Substitutions in a nanobody against a bacterial response regulator

The target was a response regulator from Pseudomonadota: MNDVTEYCSIKEASQMLGVSPKTVQLWVEKGSLRAWKTAGGHRRVIRESVNALIKARNQRADSNGVSGSARREPGMHVLIVEDEEALRRLYEFNVRQWASAIQVDSAKDGFEALLRIGKTKPDVMITDLSMPGMDGFKMLRRLSELGELGSMLVIVVTSYDSEAIQNLGRLPDGVHVFEKPAPFKSIRQLVMDAMSENRPLSR

The starting nanobody, numbered sequentially along its chain, was: EVQLVESGGGQVETGGSLRLSCQASGSTSSIGLAAWFRQRPGKEREFVATIEYANGRTTYGSSVKGRFTISRDNAKSTVYLQMNSLKPEDTAVYYCYALYGVDESWGQGTQVTVSS

Modelled complex:
């Protein structure tokens, strides 16, 4: 159920607010709605800012439509894809330390990951490449084919070096790669920088 | 800042046992999770075991489950790895790891060699 995520698309925000997508984009540019940009350049609108705008209009009881706005960032949704249970739990624990509002979900293989991505539209995915069944290369190719890759920040943590990755197949553009063991300081910084670049400042 | 020093490595015969220790110093009250990793010859550093401080929950890598036990002594700021039924495949440099807030620390490693 995607309405429990912390973000929505421009189209979804447009539908929730009853305004055109261009209006949503203008409101994001003006800071009336908060959003961040994925590696593919797509804007992810912070759902709480949409809900707050709806609530504010309802509280005023003077609107012919429904709208609301909040400047406070809701959390973000991070999906961890890792087949080794113990390592998956370590990653979950680490990510939960980044901020109190982070929603952390996990998948044990590429098939489960694709299912969760379709349902929850995570903002960030941290994934391994070497997994049983649908490996990370196949998963990422499938996401690229479905047009889902540009809507989230994709971070690969792998034991393969750069040469091995090139020999096994090119990763899609915009995917960030780190070697195991996962350098969580660097990964956190990457995620937080991406969020800061896309977030309008409070007035 | 947390500093970690491993000890207890050495040479042991197949089927034998060793206990590794990881002494933490510095801001040790802020540690939320400790772990052991290892790097076998020619391989990448891999996960071995974790212990979460708040609830005592432990998890293990599949290759060591049932043979290795992670534990801690909060009073001594020490984390242990009890390694039983050792195999030549367990030969590695073992690294202690601690997560405290958003920061992490690694030990320098201790060598374990399991002879056939």
């Amino acid at each position: 159920m995607n309405d429990v995520t912390e973000y929505c698309s421009i189209k979804e925000a447009s539908q929730m607010l009853g305004v055109s997508p261009k209006t949503v984009q203008l409101w994001v540019e003006k800071g009336s709605l908060r959003a961040w940009k994925t590696a593919g350049g797509h804007r992810r609108v912070i759902r709480e800012s949409v809900n707050a705008l709806i609530k504010a209009r309802n509280q005023r009881a003077d609107s012919n439509g429904v709208s609301g706005s909040a400047r406070r960032e809701p959390g973000m949704h991070v999906l961890i894809v890792e087949d080794e249970e113990a390592l998956r739990r370590l990653y979950e624990f680490n990510v939960r330390q980044w901020a109190s509002a982070i929603q952390v979900d996990s998948a044990k293989d590429g098939f489960e990951a694709l299912l969760r991505i379709g349902k929850t539209k995570p903002d960030v995915m941290i994934t391994d490449l070497s997994m049983p069944g649908m490996d990370g290369f196949k998963m990422l190719r499938r996401l690229s084919e479905l047009g889902e890759l540009g809507s989230m920040l994709v971070i690969v943590v792998t034991s393969y070096d750069s040469e091995a990755i090139q020999n096994l197949g090119r990763l899609p553009d915009g995917v960030h790669v780190f070697e195991k063991p996962a350098p969580f300081k660097s990964i956190r910084q990457l995620v937080m920088d991406a969020m800061s670049e896309n977030r309008p400042l409070s007035r | 800042e947390v500093q970690l020093v491993e000890s207890g490595g050495g040479q042991v015969e197949t089927g034998g046992s060793l206990r590794l220790s990881c002494q933490a110093s510095g801001s040790t009250s802020s540690i939320g999770l400790a772990a052991w990793f290892r790097q076998r010859p020619g391989k990448e550093r891999e996960f071995v075991a974790t212990i979460e401080y708040a609830n005592g929950r432990t998890t293990y890598g599949s290759s060591v489950k049932g043979r290795f036990t992670i534990s801690r002594d909060n009073a001594k700021s020490t984390v242990y790895l009890q390694m039983n039924s050792l195999k030549p495949e367990d030969t590695a440099v073992y690294y202690c790891y601690a997560l405290y807030g958003v920061d992490e620390s690694w030990g320098q490693g201790t060598q374990v060699t399991v002879s056939s």

All structures and binding effects described here were predicted by computation, and none was measured in an experiment.

The first candidate carried E104W in CDR3, and predicted affinity fell sharply. The binder's Glu104 had only grazed target Asn94, Pro183, Phe184 and Lys185, yet with tryptophan the nanobody could not be placed reliably. The bulky indole may not have fitted there. The starting design remained the template, the best design so far and the basis for the next candidate.

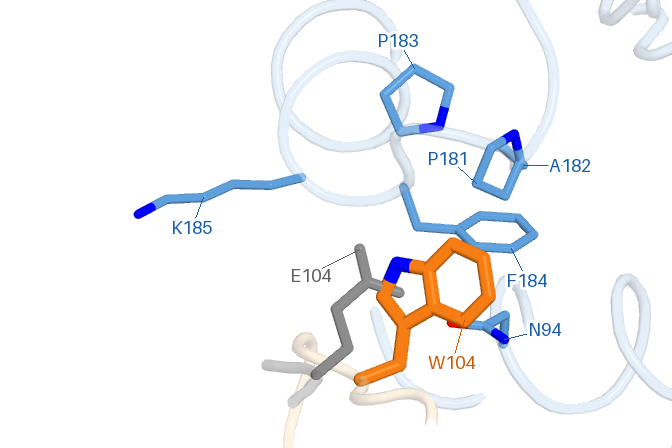
E104W near target Asn94 and Pro181 to Lys185, with the old side chain gray, the new one orange and target residues blue. Here and below, any dashes link polar atoms that lie close in one sampled model; the text counts only contacts that most of the models share.

R57K + V102G + E104D was predicted to bind more weakly and was dropped. In the binder, Lys57 kept a positive charge beside target Arg89, and Asp104 made only marginal contact. Glycine gave up Val102's packing against target Gln97, Trp98 and Arg188, a plausible cause that was not isolated. Contacts around target Leu90 also shifted, and a new salt bridge from binder Glu52 to Arg89 did not compensate.

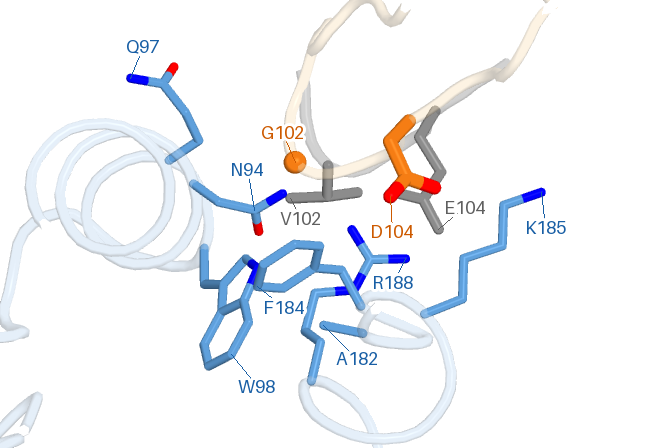
V102G + E104D with target Gln97, Trp98, Phe184, Lys185 and Arg188.

With Y97V, computed binding went down steeply. Tyr97 in CDR3 had formed a hydrogen bond with target Asn94, whereas the valine variant had no dependable binding mode. Valine probably lacked both the reach and the polar group needed for that helix residue.

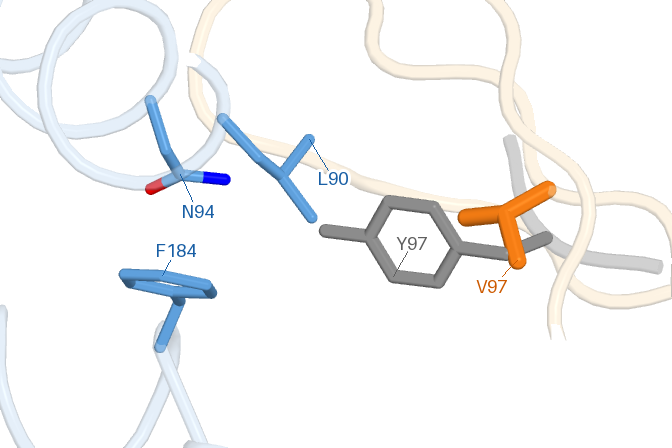
Y97V with target Leu90, Asn94 and Phe184.

L33Y + E104K was predicted to destabilize the complex severely. Leu33 in CDR1 had rested against target Leu90 and Phe93, where tyrosine may have been too large, while Lys104 could have been repelled by target Lys185. No trustworthy structure emerged to support either idea, and the template stayed.

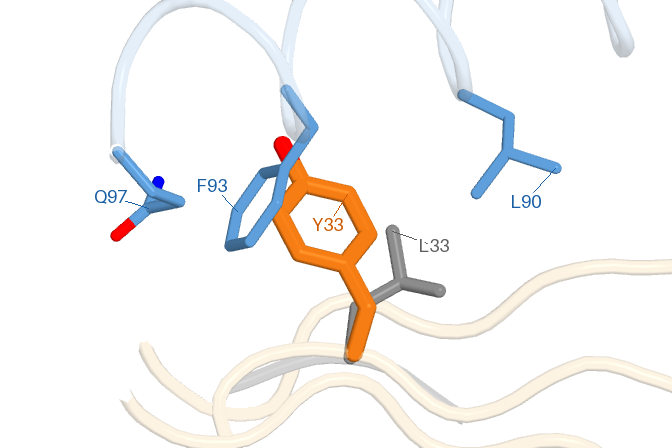
L33Y, laid onto the template's pose, with target Leu90, Phe93 and Gln97.

Predicted affinity rose with L99I + D103E, which became the template. The binder's Ile99 lay against target Phe93 and Asn94 as leucine had, and Glu103, like aspartate, only brushed target Lys185. Neighboring Glu104 gained packing against target Phe184. These conservative substitutions may have seated CDR3 better, though neither could be credited alone.

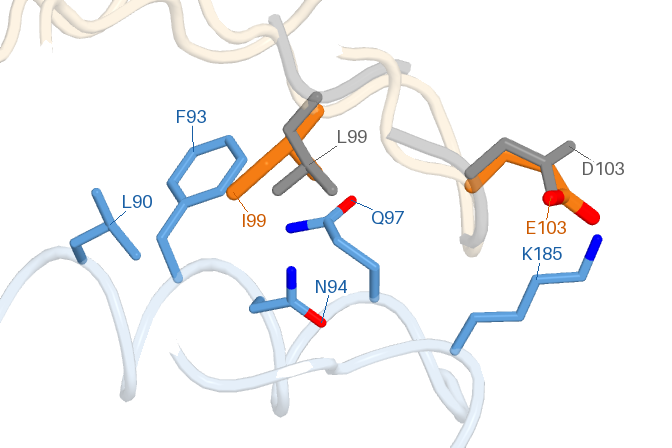
L99I + D103E with target Leu90, Phe93, Asn94, Gln97 and Lys185.

G32M left predicted affinity essentially unchanged and was not kept. Gly32 in CDR1 had scarcely reached target Phe93, while methionine lay against both Phe93 and Gln97. The added contact brought no clear benefit, perhaps because ordering a flexible side chain has its own cost.

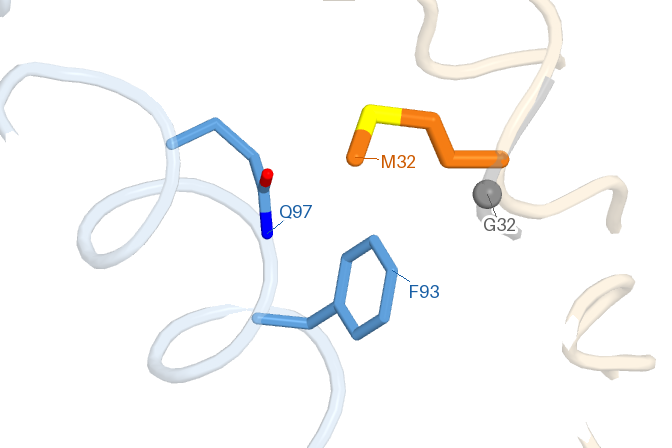
G32M with target Phe93 and Gln97.

For I99Q + V102M, predicted affinity was far lower. The binder's Gln99 still met target Phe93 and Asn94 and even added a hydrogen bond to Asn94. Met102 kept target Trp98 and Arg188 but lost Gln97, and binder Glu104 lost its packing and backbone hydrogen bond with target Phe184. The new bond apparently could not pay for a disturbed loop or for a polar amide replacing a hydrophobic group.

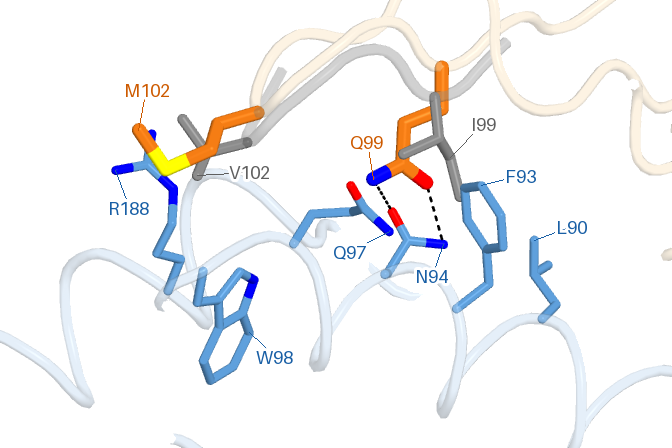
I99Q + V102M with target Phe93, Asn94, Gln97, Trp98 and Arg188.

E52R + Y97F sent computed binding far down, leaving the nanobody's placement uncertain. In the template, Glu52 of CDR2 formed a salt bridge with target Arg89 and leaned on Phe93, while binder Tyr97 met target Leu90 and hydrogen-bonded to Asn94. Arginine would have put like charges together, and phenylalanine lacked the hydroxyl, so either could have contributed.

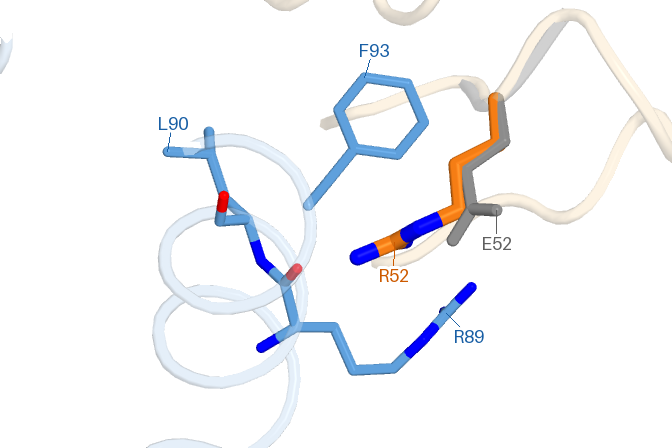
E52R, laid onto the template's pose, with target Arg89, Leu90 and Phe93.

At the same positions, E52M + Y97M was predicted to bind much more weakly. No reliable complex was obtained. Methionine could offer hydrophobic surface but could replace neither the charge facing target Arg89 nor the hydroxyl facing Asn94, which suggested that at least one of the original side chains supplied more than bulk.

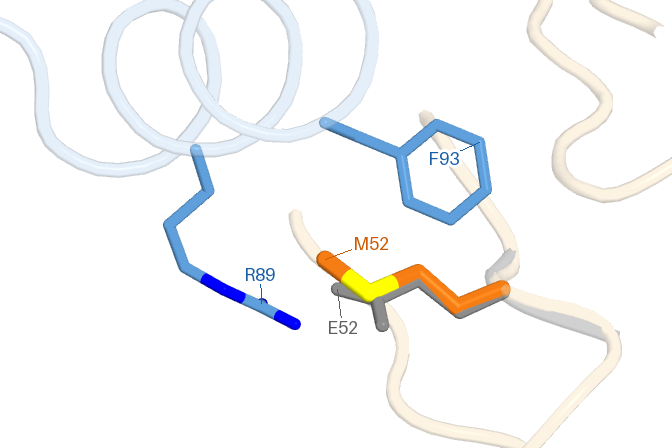
E52M, laid onto the template's pose, with target Arg89 and Phe93.

I99W was predicted to destabilize the complex greatly. The binder's Ile99 had fitted against target Phe93 and Asn94, but tryptophan yielded no convincing arrangement. Since leucine and isoleucine were both accommodated, the space against this helix was probably too small for an indole.

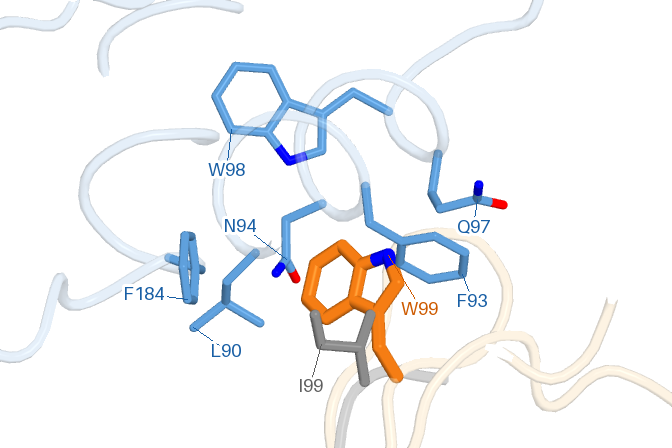
I99W with target Leu90, Phe93, Asn94, Gln97, Trp98 and Phe184.

With G32F + L33W + E52Y, predicted affinity fell a long way, and the template again stayed. All three binder positions had bordered target Phe93, so the large rings may have crowded one another. Tyrosine also removed the charge that had paired with target Arg89. The modelled complex was too uncertain to distinguish these explanations.

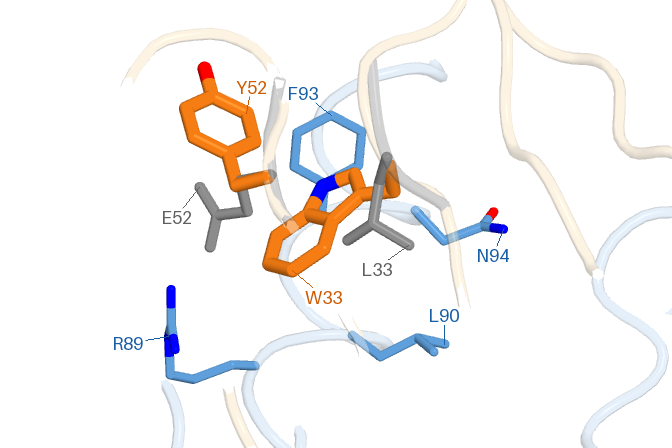
L33W + E52Y, laid onto the template's pose, with target Arg89, Leu90, Phe93 and Asn94.

The A34V candidate was predicted to bind more tightly and became the template. Neither alanine nor valine at this CDR1 position touched the target consistently, so direct contact did not explain the gain. A salt bridge appeared between binder Glu103 and target Lys185, hinting that valine acted indirectly, perhaps by adjusting the packing beneath the loops.

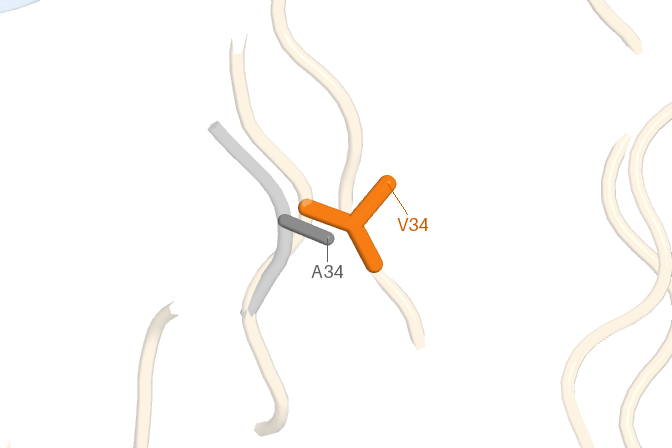
A34V, with no target residue close enough to be drawn.

Computed binding went up with G32K + T50N + E103D, and all three were carried forward. The binder's Lys32 lay along target Phe93 and hydrogen-bonded to Gln97, a bond that methionine had not made. Asn50, like threonine, barely reached target Leu90. The restored Asp103 kept the salt bridge to target Lys185 and added packing against it. Positions 32 and 103 seemed the likelier contributors, but neither substitution was tested alone.

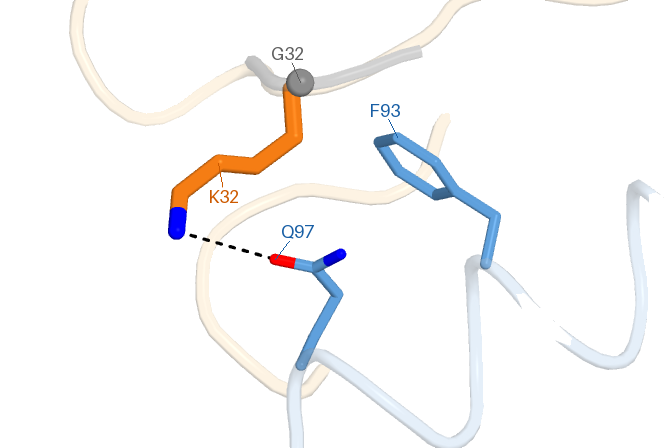
G32K with target Phe93 and Gln97.

Predicted affinity was lower with L33T, which was set aside. Threonine kept the contact with target Phe93 but lost Leu90, and binder Thr59 no longer packed against target Ala86. A shorter, more polar side chain seemed unable to span the hydrophobic patch as leucine had.

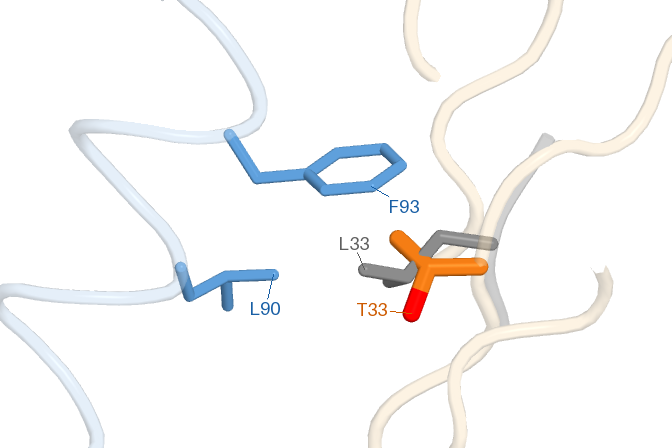
L33T with target Leu90 and Phe93.

L33M + Y97H was predicted to bind far more weakly than the template. The binder's Met33 still covered target Leu90 and Phe93, but His97 made no lasting contact, giving up tyrosine's hold on Leu90 and Asn94. Binder Glu104 also lost a hydrogen bond to the backbone of target Lys185, although Lys32 gained packing against target Gln97. The contacts pointed to position 97 without proving it responsible.

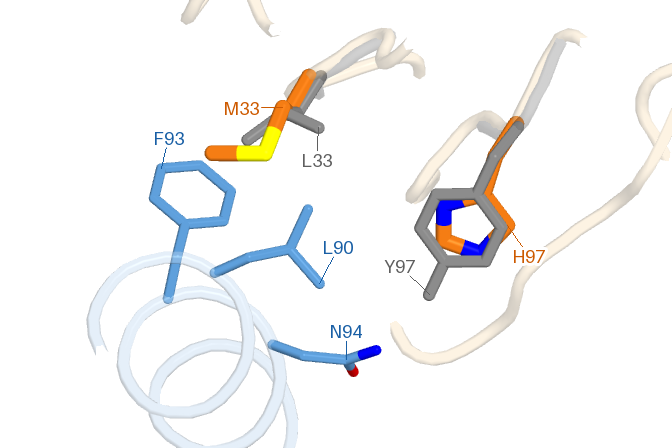
L33M + Y97H with target Leu90, Phe93 and Asn94.

The best design overall carried G32K + A34V + T50N + L99I, with position 103 back at its original aspartate. Its predicted affinity was far higher than that of the starting nanobody, and its interface was modelled with confidence. Its sequence was: EVQLVESGGGQVETGGSLRLSCQASGSTSSIKLVAWFRQRPGKEREFVANIEYANGRTTYGSSVKGRFTISRDNAKSTVYLQMNSLKPEDTAVYYCYAIYGVDESWGQGTQVTVSS

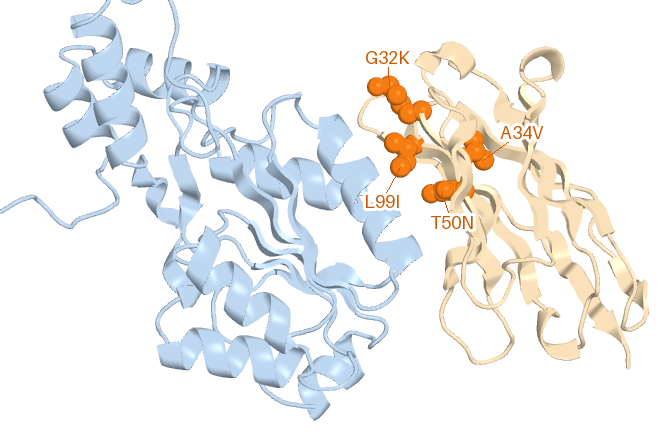
The final complex, with the target pale blue, the binder pale orange and side chains that differ from the start as orange spheres.

The predictions favored a binder that covered the target's helical patch of Leu90, Phe93 and Asn94 with medium-sized aliphatic side chains, Leu33 and Ile99, and with Tyr97, which combined packing with a hydrogen bond. Val102 extended this cover to target Trp98 and Arg188, while Val34 helped without steady contact. The nanobody framework also took part, with Phe37 and Phe47 against the target's Ala86 to Leu90 stretch, and Arg45 and Trp106 against target Pro181, though these positions were never varied.

Around that core, the favored design matched polar groups to the target. Binder Lys32 bonded to target Gln97, Asp103 and Glu44 paired with target Lys185 and Lys180 respectively, and Glu104 bonded to the target backbone at Phe184 and Lys185. Binder Glu52 was best retained against target Phe93, although its salt bridge to Arg89 appeared only in some models and not in the final one.

The predictions argued most directly against tryptophan at binder positions 99 or 104, valine at 97 and threonine at 33. Less certainly, because the substitutions came in combination, they disfavored aromatic rings at 33, glutamine at 99, the other replacements tried for Tyr97, and the loss of Glu52 or Val102.